# What a loop tryptophan on maltose O-acetyltransferase asks of a nanobody

The most distinctive feature of this site is the target's only tryptophan, which sits in a loop with an aspartate two positions before it. A flat aromatic surface beside a negative charge gives a binder two different things to work with. The target is maltose O-acetyltransferase (possibly one domain of it), and the binder is a nanobody.

None of what follows rests on a measured affinity: structures and outcomes alike are computed predictions.

Target sequence: MIQPPFFCDYGYNIHAGPGVFMNFNCVILDVCPVYIGAGTMFGPAVQVLTATHPIDAAERARGPEYAKPIRIGRDCWIGGAAIIQPGVTIGDRCIVGAGAVVTKDVPDDTIVVGNPARPLVK

Starting nanobody: QVQLQESGGGLVQAGGSLRLSCAASEHIFGIILLGWFRQAPGKEREFVAAIEGSDGSTYYADSVKGRFTISRDNAKRTQYLQMSSLKPEDTAVYYCAAWAAVEESEYVRAKRYWGQGTQVTVSS

Folding the sequences together gives this model.
Amino acid sequence: MIQPPFFCDYGYNIHAGPGVFMNFNCVILDVCPVYIGAGTMFGPAVQVLTATHPIDAAERARGPEYAKPIRIGRDCWIGGAAIIQPGVTIGDRCIVGAGAVVTKDVPDDTIVVGNPARPLVK
Amino acid sequence: QVQLQESGGGLVQAGGSLRLSCAASEHIFGIILLGWFRQAPGKEREFVAAIEGSDGSTYYADSVKGRFTISRDNAKRTQYLQMSSLKPEDTAVYYCAAWAAVEESEYVRAKRYWGQGTQVTVSS
């Protein structure tokens, strides 16, 4: 279930399992496939970004869009305003803190927070 | 082990009300989100309502907005789903769930707890 407004590139590259909930203002750039496991919930304004541009200025000027698929496991909570970057795999039963910028894979049963997101420690 | 137990389900006439309760067997520290899901026979499990542990922000499925209210009582380790203006379409098994940040040794881990479910039947 998706609360409007919701924004995506194509829509047909978004593969969500049963019971997925997305709050208002979520954005999924599905230039490549995005997989979201069953029961995963998104807070408001979560951005799932399969696309990026090269850091190198000459490469960027040539214009090709770089995209990598994103996978989010089952039964996760993705906090509001979190950003999931291209090519990231988030495991099952994870928690992504609000506003976190996830740049690397997240193992099952892990909480990540911050920018760049890191596992929460005591 | 922490276990969640729902109560308050039953048979009710359309237009009626019920309050579901979800109690934890032990105090759950670090609650990030509390929620309710439901599953009707032959259908997929669907989201109903959630409340954030930090600031109490609430979220509702469109099908229940304005009719259901989620709340919690931290002192009693209990969350509630007040259901009003019930419809036959609300007939389902209702499950409560919790997402928590749990300290294990030197690490903090994500944990998700589920209740066992309580039946709600709304007759026409």

Numbering simply counts along each chain, so it won't match the usual antibody schemes. The tryptophan is target Trp77 and the aspartate is target Asp75. In the starting model, binder Trp99 in CDR3 packed against Trp77, Met41 and Ile95, and its side chain hydrogen-bonded to the backbone of Asp75. CDR1 and CDR2 covered more of the greasy surface, while the rest of CDR3 ran along target Asp109 and the C-terminal residues Leu120 to Lys122.

## CDR3 and CDR1 along Ile95 and Asp109

The first mutant combined E103G and A110S, both in CDR3. Glu103 packed on target Lys122 and formed a salt bridge with it. Ala110 sat against target Cys94, Ile95 and Asp109, with a backbone-to-backbone hydrogen bond to Asp109. The E103G/A110S mutant: a drop, predicted to bind the target worse than the starting design, which stayed the current lead. No reliable placement came out of the modelling, so new contacts can't be read. Losing the negative charge opposite Lys122 may have contributed, but the pair doesn't separate the two mutations.

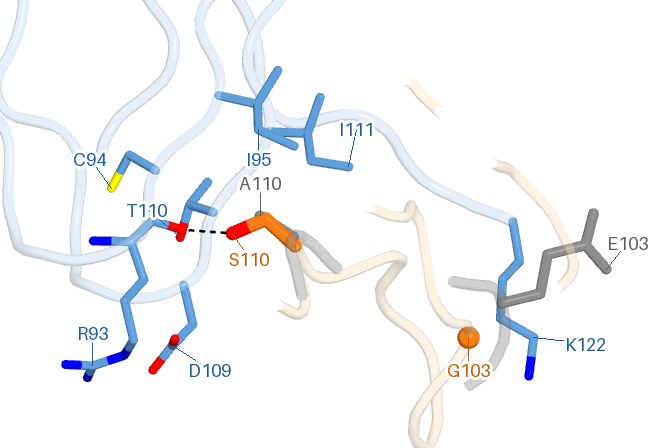
Close-up of E103G and A110S, old side chains gray and new ones orange, with target residues including Ile95, Asp109 and Lys122 in blue. In every panel, a dashed line is a polar contact in that particular model; the text follows the consensus of the predictions, so the two can differ.

Next came I32L, a single mutation in CDR1. Ile32 packed on target Ile95. In terms of predicted binding, I32L was a step backward from the current lead, so Ile32 stayed. The mutant's pose was too uncertain to interpret. Leucine is just as greasy as isoleucine, so the shape of the side chain probably mattered more than its polarity.

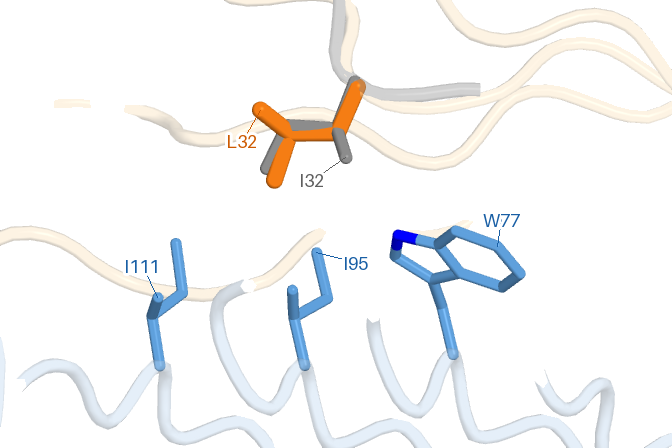
Close-up of I32L with target Trp77, Ile95 and Ile111.

A100V and A110S were then tried together. Ala100, in CDR3, only grazed target Ile95; Ala110 had the contacts described above. With both mutations in place, binding was expected to stay about level with the current lead, which was kept. Val100 held no lasting contact. Ser110 kept the backbone hydrogen bond to Asp109, packed on Ile95 and Ile111, and added a side-chain hydrogen bond to the backbone of Arg93. A small polar side chain seemed tolerable here, at least alongside Val100.

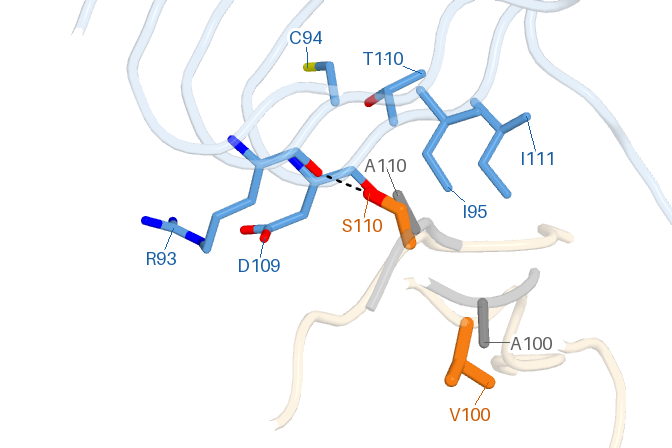
Close-up of A100V and A110S with target residues including Arg93, Ile95 and Asp109.

## The Trp77 pocket

W99R replaced the central CDR3 tryptophan, with its packing on target Met41, Trp77 and Ile95 and its hydrogen bond to the backbone of Asp75. The W99R mutant: a drop, predicted to bind the target far worse, and the current lead was unchanged. The model offered no trustworthy new contacts. Arginine could in principle have paired with Asp75, but a charged chain is probably a poor substitute for an aromatic one against this greasy surface.

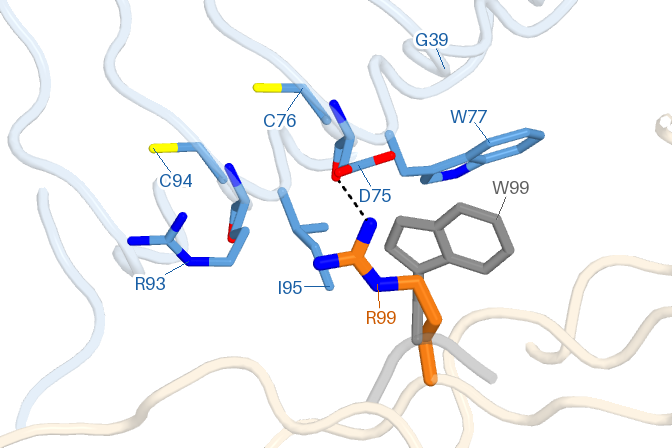
Close-up of W99R with target residues including Asp75, Trp77 and Ile95.

L33I and W99F were paired next. Leu33, in CDR1, packed on target Met41 and Trp77, next to the surface held by Trp99. In terms of predicted binding, the L33I/W99F mutant was a large step backward from the current lead, and neither mutation was kept. Its pose could not be relied on. Phenylalanine is aromatic but smaller and can't make tryptophan's side-chain hydrogen bond, which may have been part of the problem; the pair alone can't settle it.

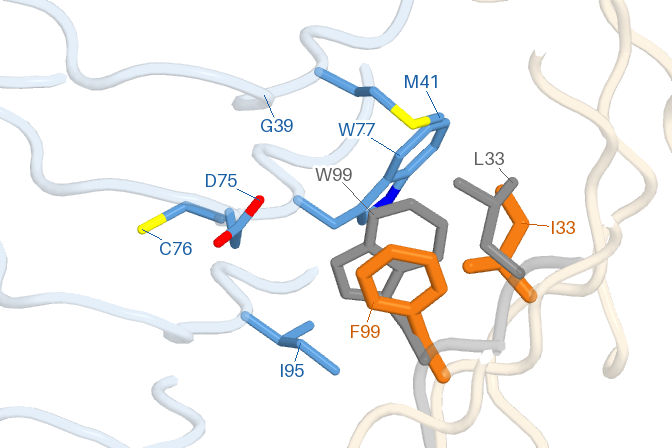
Close-up of L33I and W99F with target residues including Met41, Asp75 and Trp77.

Back in CDR1, G30S was combined with I32V. Gly30 had no lasting contact with the target, and Ile32 packed on Ile95. With both mutations in place, predicted binding was expected to increase relative to the current lead, so this mutant became the new lead. Ser30 still made no lasting contact, while Val32 packed on both Trp77 and Ile95. That extra contact is a plausible source of the gain, though G30S can't be excluded. Valine, like isoleucine, branches close to the backbone; leucine doesn't.

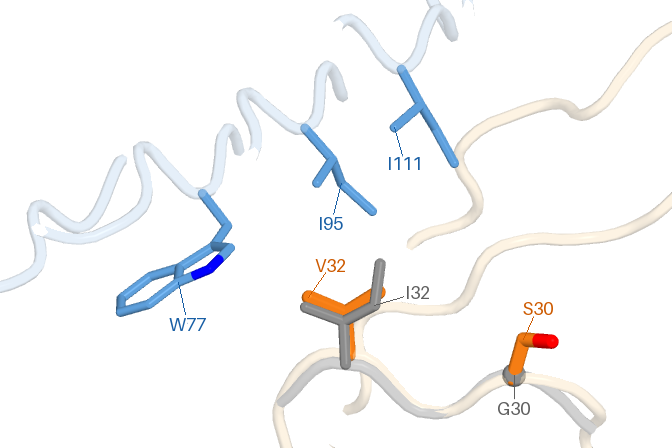
Close-up of G30S and I32V with target Trp77, Ile95 and Ile111.

V32L was then combined with R112S. Val32 touched Trp77 and Ile95. Arg112, near the end of CDR3, formed a salt bridge with target Asp75, and its side chain also hydrogen-bonded to that residue's backbone. The V32L/R112S mutant: a drop, predicted to bind the target far worse, so the lead kept Val32 and Arg112. No dependable pose emerged. Leucine had already looked unfavorable at 32, but the loss of Arg112's charge may have mattered too.

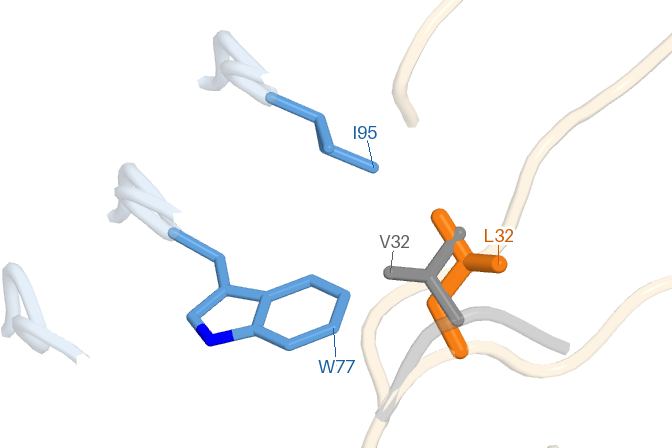
Close-up of V32L with target Trp77 and Ile95.

## CDR3 along the C-terminal residues

V108E changed a CDR3 valine that packed on target Leu120 and Val121. In terms of predicted binding, V108E was a large step backward from the current lead, and Val108 was retained. The modelled placement was too unsure to show where Glu108 went. Putting a negative charge against two greasy residues is the likely fault, even with Lys122 next door.

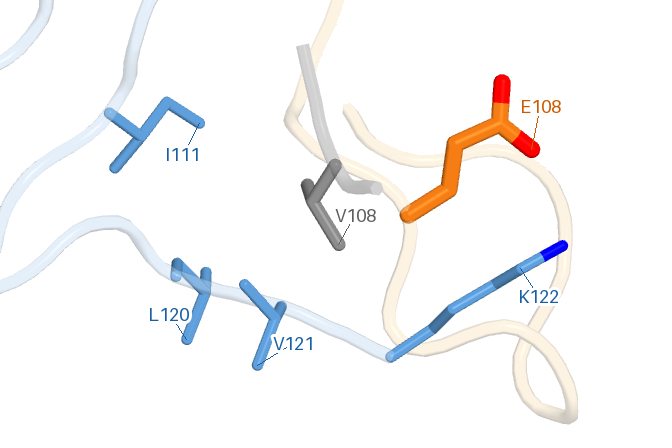
Close-up of V108E with target Ile111, Leu120, Val121 and Lys122.

Y59H and W99L came as a pair. Tyr59, in CDR2, packed on target Asn23 and Pro44, while Trp99 held its usual place against Met41, Trp77 and Ile95. With both mutations in place, binding was expected to decrease sharply relative to the current lead, which was left as it was. No pose could be trusted. Leucine keeps the greasiness at 99 but loses the aromatic ring and the hydrogen bond to Asp75, a likely weakness, although Y59H may have contributed.

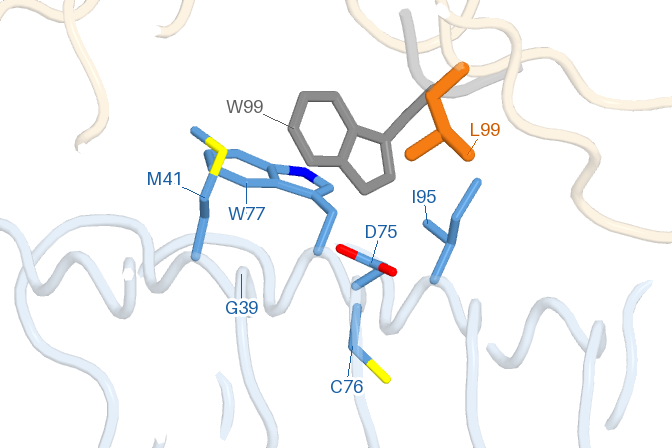
Close-up of W99L with target residues including Met41, Asp75 and Trp77.

R109N and A110H were tried together. Arg109 only skimmed target Asp108, Asp109 and Ile111. Ala110 packed on Cys94, Ile95, Asp109 and Ile111, and kept its backbone hydrogen bond to Asp109. The R109N/A110H mutant: a drop, predicted to bind the target far worse, with no change to the lead. The new contacts were unreadable. Histidine's bulk may have been hard to fit where alanine sat among four target residues, but the pair leaves R109N's share open.

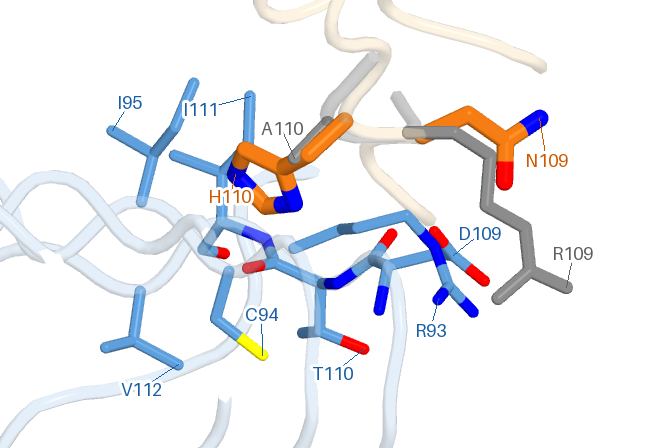
Close-up of R109N and A110H laid onto the earlier design's pose, with target residues including Ile95, Asp109 and Ile111.

A110G was then paired with R112G, touching the same Ala110 contacts and Arg112's salt bridge with Asp75. In terms of predicted binding, the A110G/R112G mutant was a large step backward from the current lead, and both residues stayed. Again the pose was unreliable. Glycine removes the side chain at both positions, so lost contact is a reasonable guess, without saying which loss weighed more.

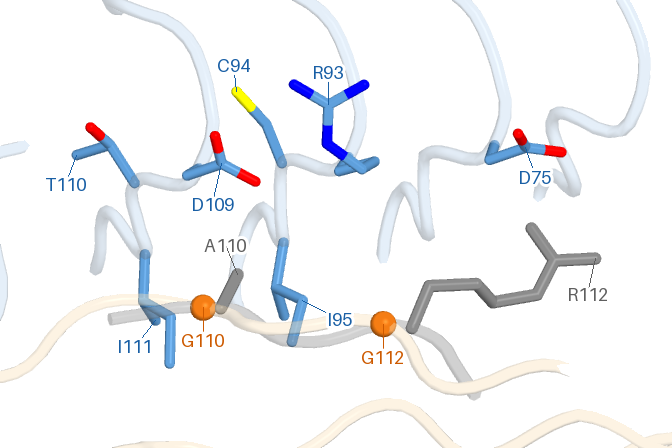
Close-up of A110G and R112G with target residues including Asp75, Ile95 and Asp109.

## Asp75, Arg93 and the greasy floor

R112V tested the arginine position on its own, giving up the salt bridge and the side-chain hydrogen bond to Asp75. With R112V in place, predicted binding was expected to increase greatly relative to the current lead, and the mutant took over as lead. Val112 packed on target Arg93. Elsewhere, Val108 gained packing on Ile111 and a backbone-to-backbone hydrogen bond with Leu120, while Ala110 gained Thr110 and lost Ile111. One possible reason is that a positive charge so near Arg93 had cost more than its pairing with Asp75 returned.

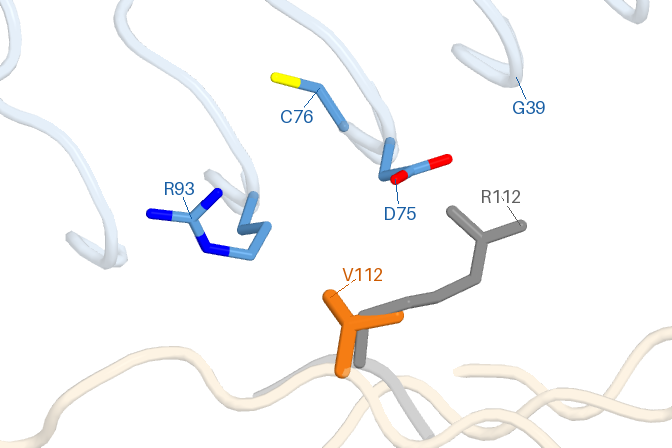
Close-up of R112V with target Gly39, Asp75, Cys76 and Arg93.

A50F and A100L followed. Ala50, in CDR2, had no lasting contact, and Ala100 only brushed Ile95. The A50F/A100L mutant: a drop, predicted to bind the target worse, so both alanines stayed. Phe50 did pack on target Phe21, Met41 and Trp77, and Leu100 still just brushed Ile95. But Trp99 lost its packing on Trp77, Tyr59 lost Pro44, and Tyr60 lost its backbone hydrogen bond to Gln3. The added bulk probably disturbed better-placed neighbors.

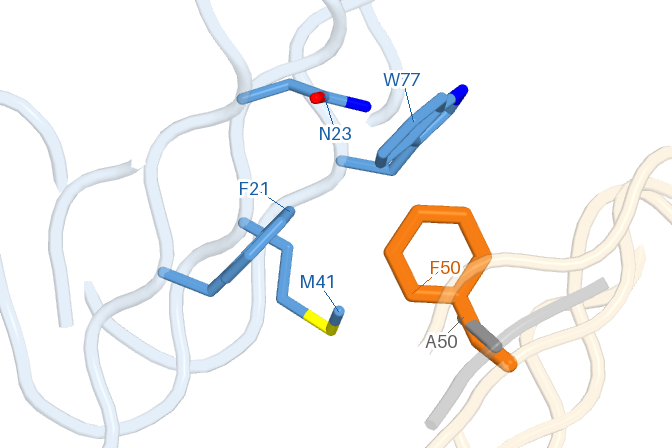
Close-up of A50F with target Phe21, Asn23, Met41 and Trp77.

L33I returned, now with S105G. Leu33 packed on Met41 and Trp77; Ser105, in CDR3, made a backbone hydrogen bond to Lys122. In terms of predicted binding, the L33I/S105G mutant was an improvement over the current lead, and it became the new one. Ile33 kept both of Leu33's contacts, while Gly105 merely grazed Lys122. Trp99 gained packing on Asp75, and Tyr59 lost Pro44. These small shifts don't clearly explain the gain or assign it to either mutation.

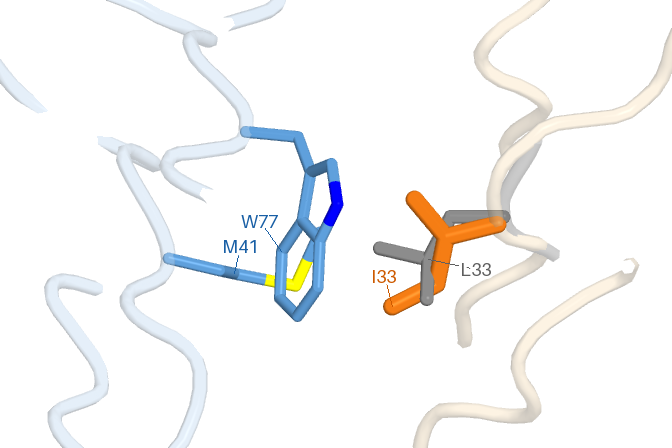
Close-up of L33I with target Met41 and Trp77.

## CDR3 and CDR2 at the margins

G105E and A110Q came next. Gly105 made only that slight contact with Lys122, whereas Ala110 packed on Cys94, Ile95, Asp109, Thr110 and Ile111, with its backbone bonded to Asp109. With both mutations in place, predicted binding was expected to decrease sharply relative to the current lead, so neither was kept. The pose gave no usable contacts. Glutamine is much larger than alanine and may have been too big for that spot, though G105E remains a possible contributor.

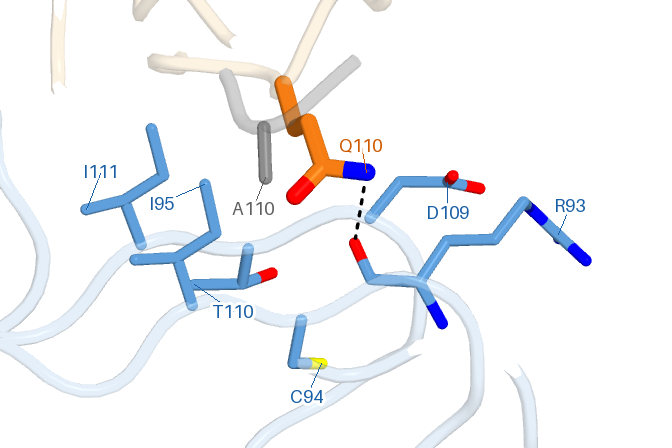
Close-up of A110Q with target residues including Ile95, Asp109 and Ile111.

Y59G removed the CDR2 tyrosine side chain, which packed on Phe21 and Asn23. The Y59G mutant: no real gain or loss in predicted binding, and the lead kept Tyr59. Gly59 just skimmed the same two residues. Phe47 picked up packing on Gly19, while binder Arg45 came close to target Arg74, a pairing of like charges. Tyr59's contacts apparently contributed little overall.

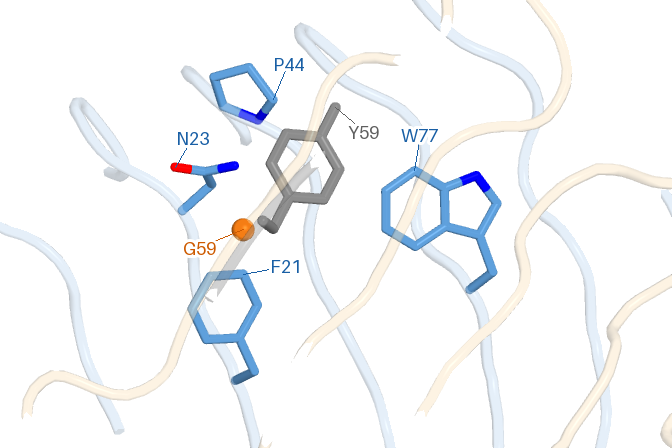
Close-up of Y59G with target Phe21, Asn23, Pro44 and Trp77.

W99T and V112N were the next pair. Trp99 packed on Met41, Asp75, Trp77 and Ile95 and hydrogen-bonded to Asp75's backbone; Val112 packed on Arg93. In terms of predicted binding, the W99T/V112N mutant was a large step backward from the current lead, which stood. Thr99 retained only Ile95, while Asn112 still packed on Arg93. Ala110 lost Cys94 and Thr110. New contacts from Tyr59 to Trp77 and from Arg109 to Asp108 and Asp109 did not make up for this. The small threonine's lost coverage of Trp77 is the likeliest reason.

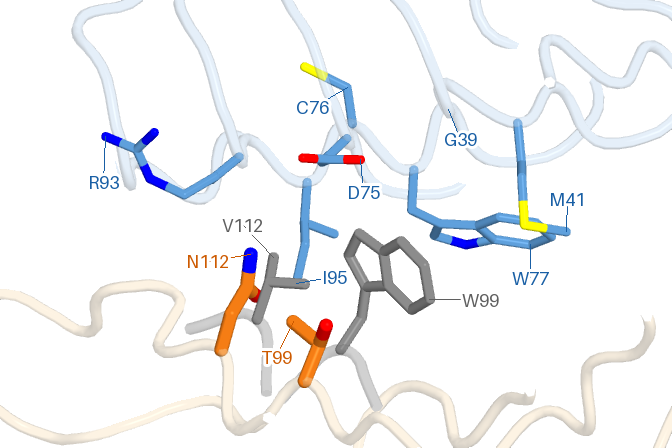
Close-up of W99T and V112N with target residues including Asp75, Trp77 and Arg93.

## The final complex

The best design was therefore the L33I/S105G mutant, which also carried G30S, I32V and R112V. It was predicted to bind far better than the starting nanobody.

Final nanobody: QVQLQESGGGLVQAGGSLRLSCAASEHIFSIVILGWFRQAPGKEREFVAAIEGSDGSTYYADSVKGRFTISRDNAKRTQYLQMSSLKPEDTAVYYCAAWAAVEEGEYVRAKVYWGQGTQVTVSS

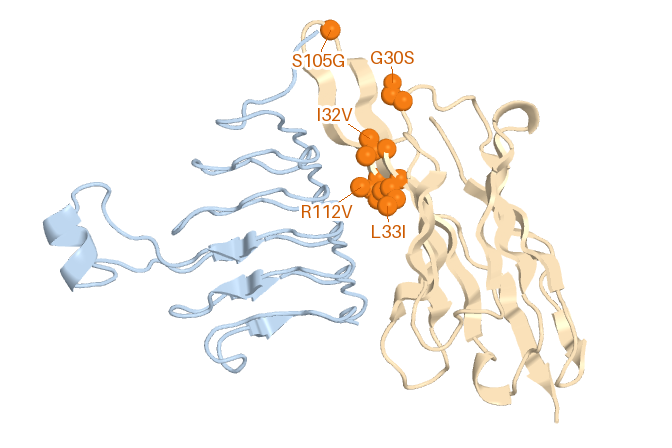
The whole final complex, target pale blue and binder pale orange, with side chains that differ from the start as orange spheres.

## What this target wants from a binder

Above all, the predictions favored tryptophan at binder position 99, covering Trp77, Met41 and Ile95 while hydrogen-bonding to Asp75's backbone. Arginine failed there on its own, and phenylalanine, leucine and threonine each failed in a pair.

Beside it, CDR1 called for compact, greasy side chains. Valine or isoleucine looked better than leucine at 32. Isoleucine at 33 was acceptable in the final design, though its own effect was never isolated.

Along the C-terminal residues, position 108 favored a greasy side chain and tolerated no negative charge. Position 110 favored alanine. Serine held level alongside A100V, while glycine, histidine and glutamine appeared only in pairs that did much worse. Glu103 is worth keeping opposite Lys122, but its replacement was tested only together with A110S.

At 112, valine against Arg93 clearly beat arginine. Serine, glycine and asparagine remain unresolved, because each came with another mutation. Tyr59 looked dispensable, and extra bulk at position 50 looked risky. The broader lesson is to protect the Trp99 contacts first, and not to assume that a visible salt bridge or a new aromatic contact will improve predicted binding.